The target was an RloB-like protein from bacteria.

Target sequence: MPKKTKAIKITDEKKAWNRKSKPTEYKVESIPMNKTILIVCEGQTEKLYFDAFPVLGVRVDVVNLQGQTKLKLVETTEMIQSEEKRDEIWCVFDMDVNRGEKEFSDYDNAIVKAESLGFKVAYSNDAFELWFYLHFEYTDAEHLRTFYYEALGKKFGLNYVDEGKAYAFCRKIYSILNELDGSSQAEAIERAKRLFENKKDVAYHKQNPVTMVFELVEELNRNLRR

Starting minibinder sequence: MTRKERLEQMQKIIRRSAFQNAKKQIEQLRRLYAEKMKGADEEEVEELEEELYDLEQAVIQDFLEDIGIVDELFKKAMQ

This is the structural model for those sequences.
Amino acid sequence: MPKKTKAIKITDEKKAWNRKSKPTEYKVESIPMNKTILIVCEGQTEKLYFDAFPVLGVRVDVVNLQGQTKLKLVETTEMIQSEEKRDEIWCVFDMDVNRGEKEFSDYDNAIVKAESLGFKVAYSNDAFELWFYLHFEYTDAEHLRTFYYEALGKKFGLNYVDEGKAYAFCRKIYSILNELDGSSQAEAIERAKRLFENKKDVAYHKQNPVTMVFELVEELNRNLRR
Amino acid sequence: MTRKERLEQMQKIIRRSAFQNAKKQIEQLRRLYAEKMKGADEEEVEELEEELYDLEQAVIQDFLEDIGIVDELFKKAMQ
Repeated sequence: MPKKTKAIKITDEKKAWNRKSKPTEYKVESIPMNKTILIVCEGQTEKLYFDAFPVLGVRVDVVNLQGQTKLKLVETTEMIQSEEKRDEIWCVFDMDVNRGEKEFSDYDNAIVKAESLGFKVAYSNDAFELWFYLHFEYTDAEHLRTFYYEALGKKFGLNYVDEGKAYAFCRKIYSILNELDGSSQAEAIERAKRLFENKKDVAYHKQNPVTMVFELVEELNRNLRR
Repeated sequence: MTRKERLEQMQKIIRRSAFQNAKKQIEQLRRLYAEKMKGADEEEVEELEEELYDLEQAVIQDFLEDIGIVDELFKKAMQ
């Protein structure tokens, strides 16, 4: 499916209800409110991945708030959502172990702040790409993100940094992960749960490897078109 | 700083970052396709140039769509 043209061509019996009748009667109570989810991302890879889920009956808005610290991303999210109530708000960001203690503090503080505001956080350490990696293999070793880039490059048959992070690939990665031999989202969910089970009692930045993206994926999967 | 001024500042930062990312991707595409064109005959070069053009347009369209979403959210937040 092209990312840009998620065209829902409804040529079924609902065409007979195309609302050419007087609008006063149906405009207030004839259309139930859909559940609304806002997903706020730190980068293009995450934004395009989540935007590709074929949800139905739920309004999912995915926004890339790049160029900020993680704490600033959470604060910006608080400011932009105050006028439009959402049923769920998810912040998506990752840890970069090589960036040192400012990154550790920013990551930990952002998670705590988001949860205090009632936001959910799909955090990953080291790197969001751990989530993609878990579609293929399990690991509980504290790899740096460059390990995941190299491994994914081999799985996809490309240079991940040069090609895998580019728009043309990112807009397809949801479909690729569902279709490629050896890739399983169901296994990724179970592997991510397994990773988290023994890491609850340490600071967030020390939980490594961990990805909570599986919780957001489970939420989206409850609302897939099927 | 007022709430509106804070939101405008954040919006500018996000827009600038989005533009720089799109620019970086176009530059990367041009480098990749320049490498592919080495040793290509005239017919292959023409095909690669068409592919490059299409990919550049896709990056630009994605950037414009992302900015549109951001601008709409910030506009609502400033009301």

All structures and outcomes described here were computed, and none was measured in an experiment.

The first candidate carried I14S and D66A and, according to the prediction, bound far worse than the starting design. Ile14, on the binder's first helix, had rested against target Leu65 and Gln68, while Asp66, on its second helix, had formed a salt bridge with target Lys47. The mutant could not be placed reliably on the target. Losing either the nonpolar bulk or the charge pair could have been responsible. The starting sequence remained the working design.

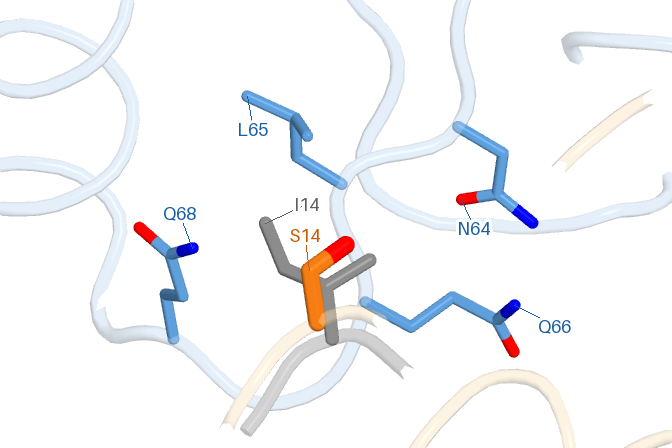
Binder mutation I14S, with the old side chain in gray, the new one in orange, and target Asn64, Leu65, Gln66 and Gln68 in blue. The close-ups each come from a single predicted structure, whose polar contacts are dashed; the discussion ignores those that don't recur across predictions.

Against the target, the form with R3M and L7D was predicted to perform far worse than the working design. Early in the first helix, binder Arg3 had hydrogen-bonded to target Ser82 and the backbone of Met79, whereas methionine found no lasting partner. Binder Asp7 still lay against target Met79, as leucine had, but brought a negative charge near target Glu83. The binder shifted, and its Ile14, Lys76 and Ala77 also lost contacts. Repulsion and the missing hydrogen bonds were both plausible causes.

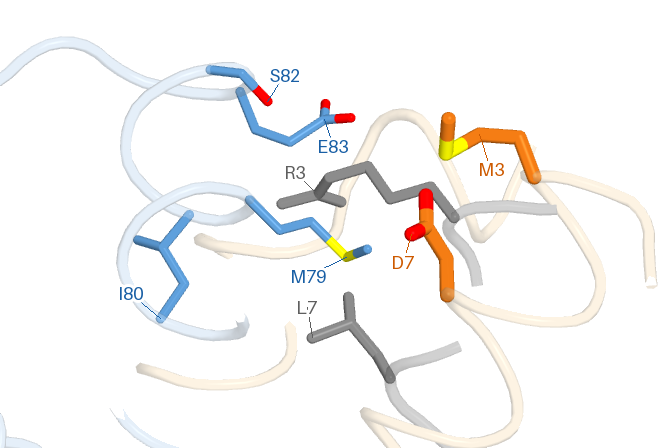
Binder mutations L7D and R3M beside target Met79, Ile80, Ser82 and Glu83.

The pair I13S and I69M was computed to be favorable for binding. In the first helix, binder Ile13 had only grazed target Gly67, and serine made no stable contact. In the second, Ile69 had scarcely reached target Val63, while methionine settled against both Asp61 and Val63 on that strand. The longer, more flexible side chain may have fitted this surface better, although the mutations were not tested separately. The binder shifted, parting its Arg3 from target Ser82 and its Ile14 from target Gln68. This candidate became the working design.

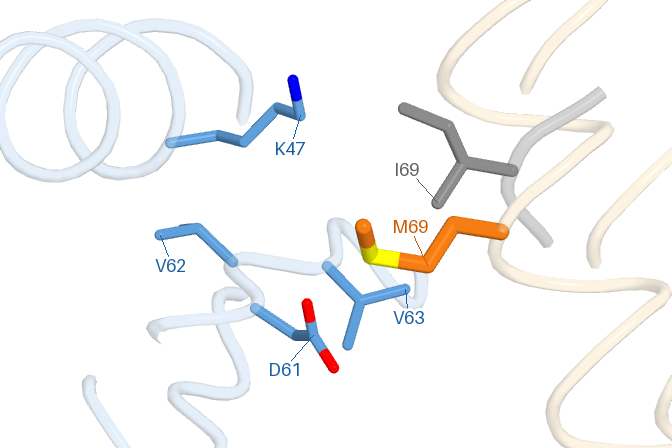
Binder mutation I69M with target Lys47, Asp61, Val62 and Val63.

With R6Y and L7M, the modelled grip neither tightened nor loosened appreciably. Binder Arg6 and Leu7, in the first helix, had both leaned on Met79 in a target helix. The mutant sat in a different orientation, where neither replacement held a contact. That arrangement may have compensated for the lost packing, but the mutations were not carried forward.

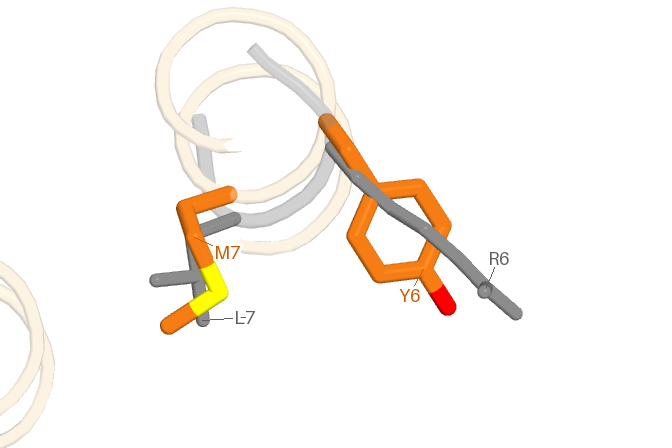
Binder mutations R6Y and L7M, with the old binder superimposed on the new pose.

According to the prediction, the candidate with A18L and A58G bound much as the working design did. Binder Ala18, in the first helix, had brushed target Gln66, and Ala58, in the second, had set its methyl group against target Trp17 and Tyr167. Neither new residue engaged the target consistently, which suggested that these small contacts were dispensable. Both alanines were retained.

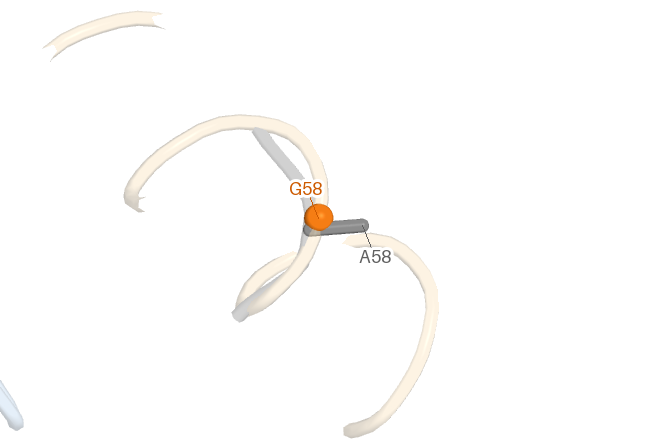
Binder mutation A58G, with the old binder overlaid on the new pose.

The form bearing A58R and F74P performed on a par with the working design in the calculation. The second helix lost the contacts of its Ala58 with target Trp17 and Tyr167 and of its Phe74 with target Ile80, and the binder docked differently. Because proline also tends to disrupt helices, a penalty would have been unsurprising, and the contacts did not explain its absence. The pair was set aside.

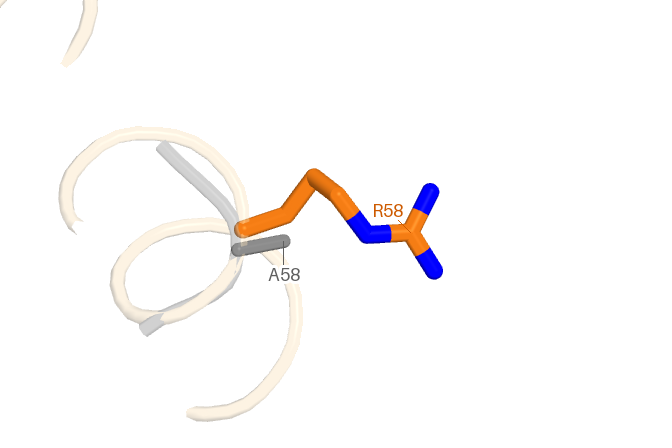
Binder mutation A58R, shown with the old binder aligned to the new pose.

Together, S17Q and D62F were predicted to be roughly neutral for binding. Binder Ser17 had lain against Gln66 in a target loop, while binder Asp62 had paired its charge with target Lys47 and touched Tyr167. Neither replacement kept a steady contact, and the binder took up another position. The result therefore said little about how an aromatic ring would suit the original site, and the working design stood.

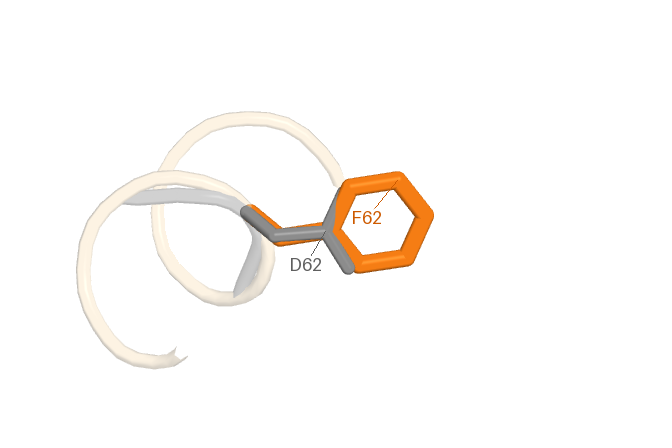
Binder mutation D62F, with the old binder superimposed on the new pose.

The predicted grip of the candidate with Q61W and K76T loosened greatly. In the second helix, tryptophan reached target Trp17, where binder Gln61 had had no regular partner. Binder Thr76 still touched target Glu84 but could not reproduce the lysine's salt bridge, though it did remove a positive charge from near target Arg59. The binder shifted and gained contacts through its Arg3, Met10 and Ile14. The lost charge pair or the cost of accommodating tryptophan may have outweighed these additions, and neither mutation was kept.

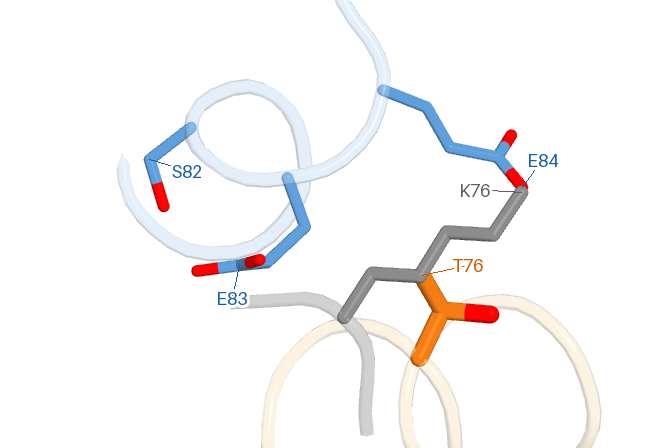
Binder mutation K76T beside target Ser82, Glu83 and Glu84.

The candidate with E72R and L73A, according to the prediction, bound better than the working design. Binder Glu72, late in the second helix, had had no stable partner, whereas arginine lay against target Glu83 and formed a salt bridge with it. Binder Leu73 had contacted target Val63 and Ile80, and the smaller alanine nestled against Met79 and Ile80. As the binder shifted, its Arg6 gained a salt bridge to target Glu75, and its Met10 met target Lys72 and Glu75. Charge reversal and reduced bulk may together have seated it better along the target helix. Both mutations joined I13S and I69M in the working design.

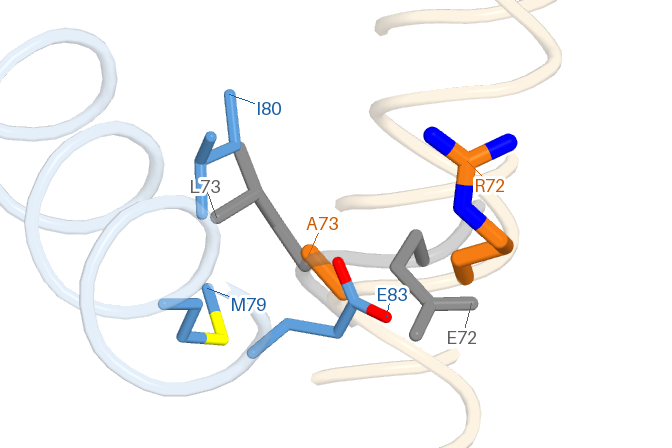
Binder mutations L73A and E72R with target Met79, Ile80 and Glu83, the old binder overlaid on the new pose.

Against the target, the form with N21A and D54N was expected to perform worse than this new working design. Binder Asn21, in the first helix, had rested on target Gln66, a contact that alanine did not maintain. Binder position 54 had no steady contact before or after. The binding orientation changed, possibly because support at the target loop was gone, although an effect of removing the aspartate's charge could not be excluded.

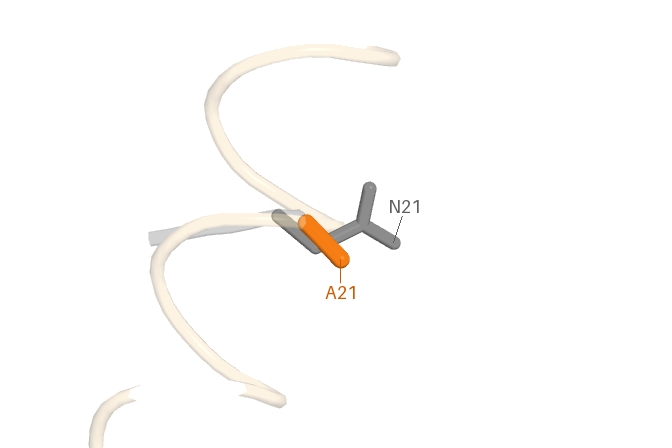
Binder mutation N21A, with the old binder aligned to the new pose.

The combination of A58R and D66P was computed to be strongly unfavorable for binding. Binder Arg58 preserved the alanine's contact with target Tyr167 but put a positive charge near target Arg171. Binder Pro66 merely skimmed target Val63, where aspartate had packed against Val63 and Asn64 and paired with Lys47. The salt bridge from binder Arg72 to target Glu83 also disappeared. Since A58R had been tolerated earlier, albeit in another orientation, suspicion fell mainly on exchanging a paired charge for proline within a helix.

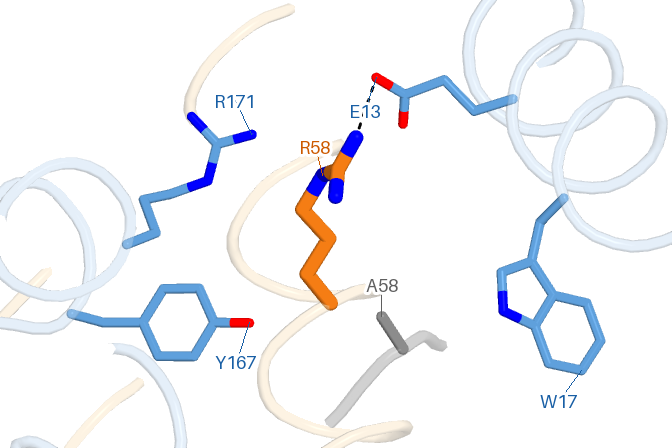
Binder mutation A58R among target Glu13, Trp17, Tyr167 and Arg171.

With A58G and R72K, the computed grip was about as firm as before. Binder Gly58 replaced the alanine's packing with a hydrogen bond from its backbone to target Tyr167. Binder Lys72 stayed against target Glu83 but lacked the arginine's salt bridge. Elsewhere, binder Asp62 let go of target Tyr167, while binder Asp66 added packing against target Lys47. Gains and losses may have balanced, and the bridge to Glu83 did not appear essential. The working design was unchanged.

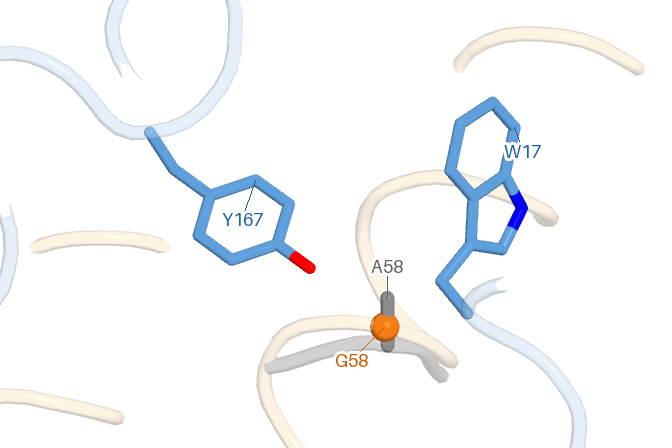
Binder mutation A58G beside target Trp17 and Tyr167.

According to the prediction, the candidate carrying M10R and Y33E bound worse than the working design. Binder Met10 had lain across target Lys72 and Glu75, but arginine held no contact and the binder was oriented differently. An uncharged chain may have suited that mixed patch better than a cation next to lysine. Binder position 33, also in the first helix, had no steady target partner in either form, so any contribution from it was probably indirect.

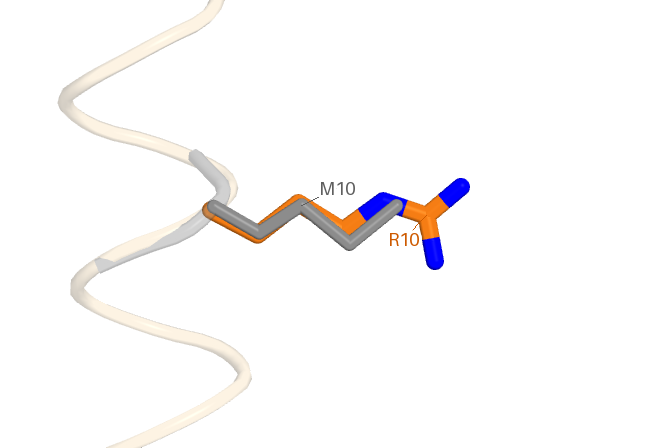
Binder mutation M10R, with the old binder superimposed on the new pose.

The form with Y33G and D62E performed worse than the working design in the model. Binder Asp62 had touched target Lys47 and Tyr167 and hydrogen-bonded to the latter. In the mutant's altered placement, neither new residue engaged the target steadily. This was another setback involving binder Tyr33, which hinted that the tyrosine supported the binder's own fold. Glycine, being so flexible, also generally destabilizes helices.

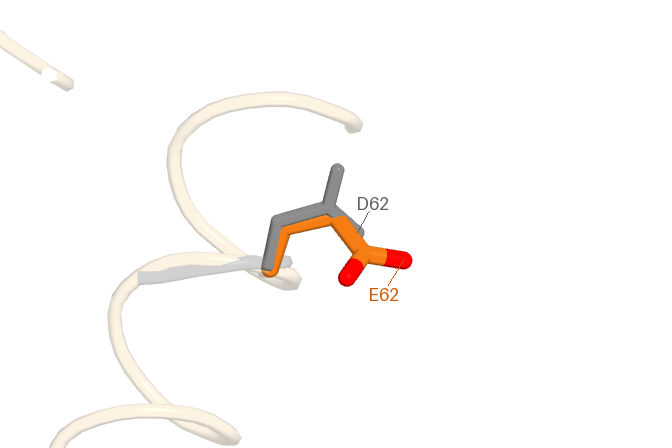
Binder mutation D62E, with the old binder overlaid on the new pose.

Pairing L55V with D62E was predicted to be about neutral for binding. In the second helix, valine kept the leucine's contacts with target Tyr167 and Ala168 but fell short of Arg171. Binder Glu62 preserved the aspartate's packing and hydrogen bond, though it approached the like charge of target Asp51. Binder Gln28 and Leu32 gained contacts with target Asp162 and Glu163, respectively, while binder Asp66 left target Asn64. Glutamate could thus be accommodated, making Y33G the likelier cause of the preceding decline. Neither mutation was adopted.

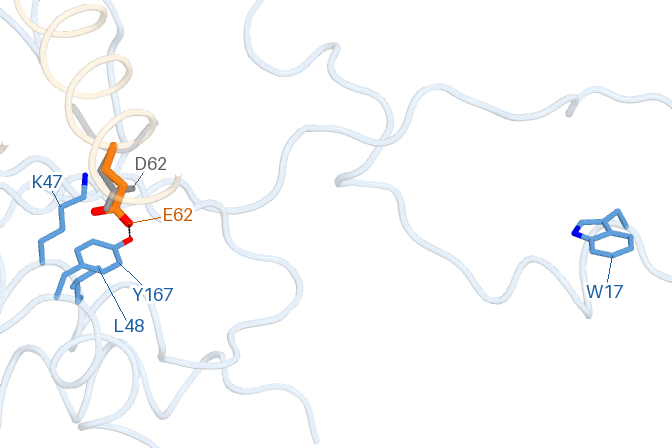
Binder mutation D62E with target Trp17, Lys47, Leu48 and Tyr167.

The modelled grip of the candidate with Q25E and D54Q neither tightened nor loosened noticeably. In the first helix, binder Glu25 reproduced the glutamine's hydrogen bonds to target Gln44 and the backbone of Tyr167, presumably because the two side chains have similar shapes and both accept hydrogen bonds. Binder position 54 again had no lasting partner, and the working design was retained.

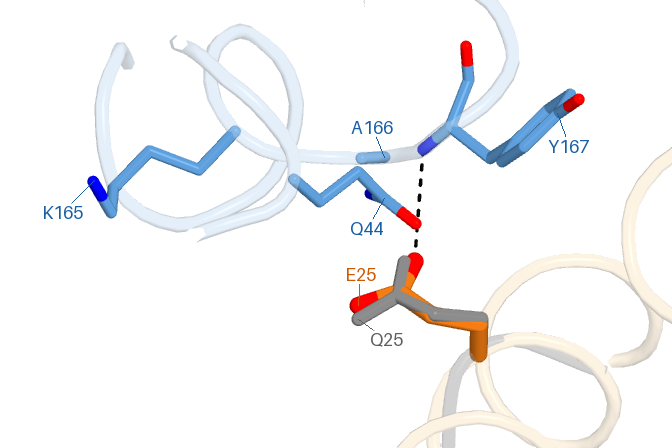
Binder mutation Q25E near target Gln44, Lys165, Ala166 and Tyr167.

The best design overall carried I13S, I69M, E72R and L73A. It was predicted to bind far better than the starting design, with a confidently modelled interface in which binder Ser13 now hydrogen-bonded to target Gln68.

Final sequence: MTRKERLEQMQKSIRRSAFQNAKKQIEQLRRLYAEKMKGADEEEVEELEEELYDLEQAVIQDFLEDIGMVDRAFKKAMQ

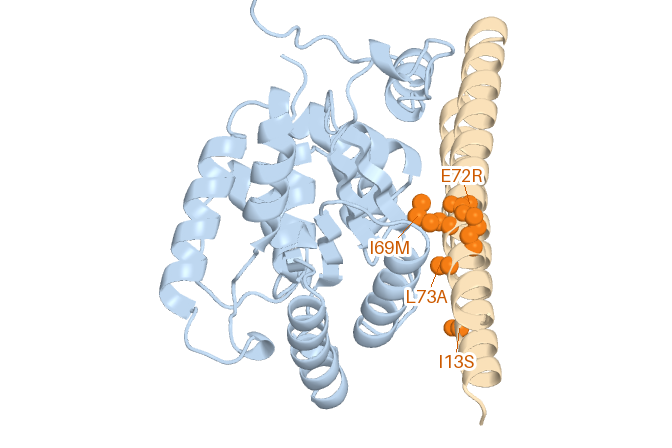
The whole final complex, with the target in pale blue, the binder in pale orange, and the side chains that differ from the start as orange spheres.

The predictions favored a binder that met the target helix around Met79 with nonpolar side chains flanked by positive charges. Binder Leu7, Ala73, Phe74 and Ala77 gathered around that methionine, with binder Met10 further along the same target helix, while binder Arg6 and Arg72 paired with target Glu75 and Glu83. Lysine appeared tolerable at binder position 72. Along the target strand and its adjoining loop, the preferred binder offered a flexible Met69, a nonpolar Ile14, polar Ser13 and Asn21, and an acidic Asp66 within reach of target Lys47.

Around target Tyr167, the predictions allowed more latitude: glutamine or glutamate at binder position 25, leucine or valine at 55, alanine or glycine at 58, and either acid at 62. They disfavored candidates that replaced binder Asp66, Tyr33 or Lys76, trimmed binder Ile14 or Asn21, put a charge at binder positions 7 or 10, or brought arginine close to target Arg171. Because every candidate changed two residues, each preference at a single position remained an inference.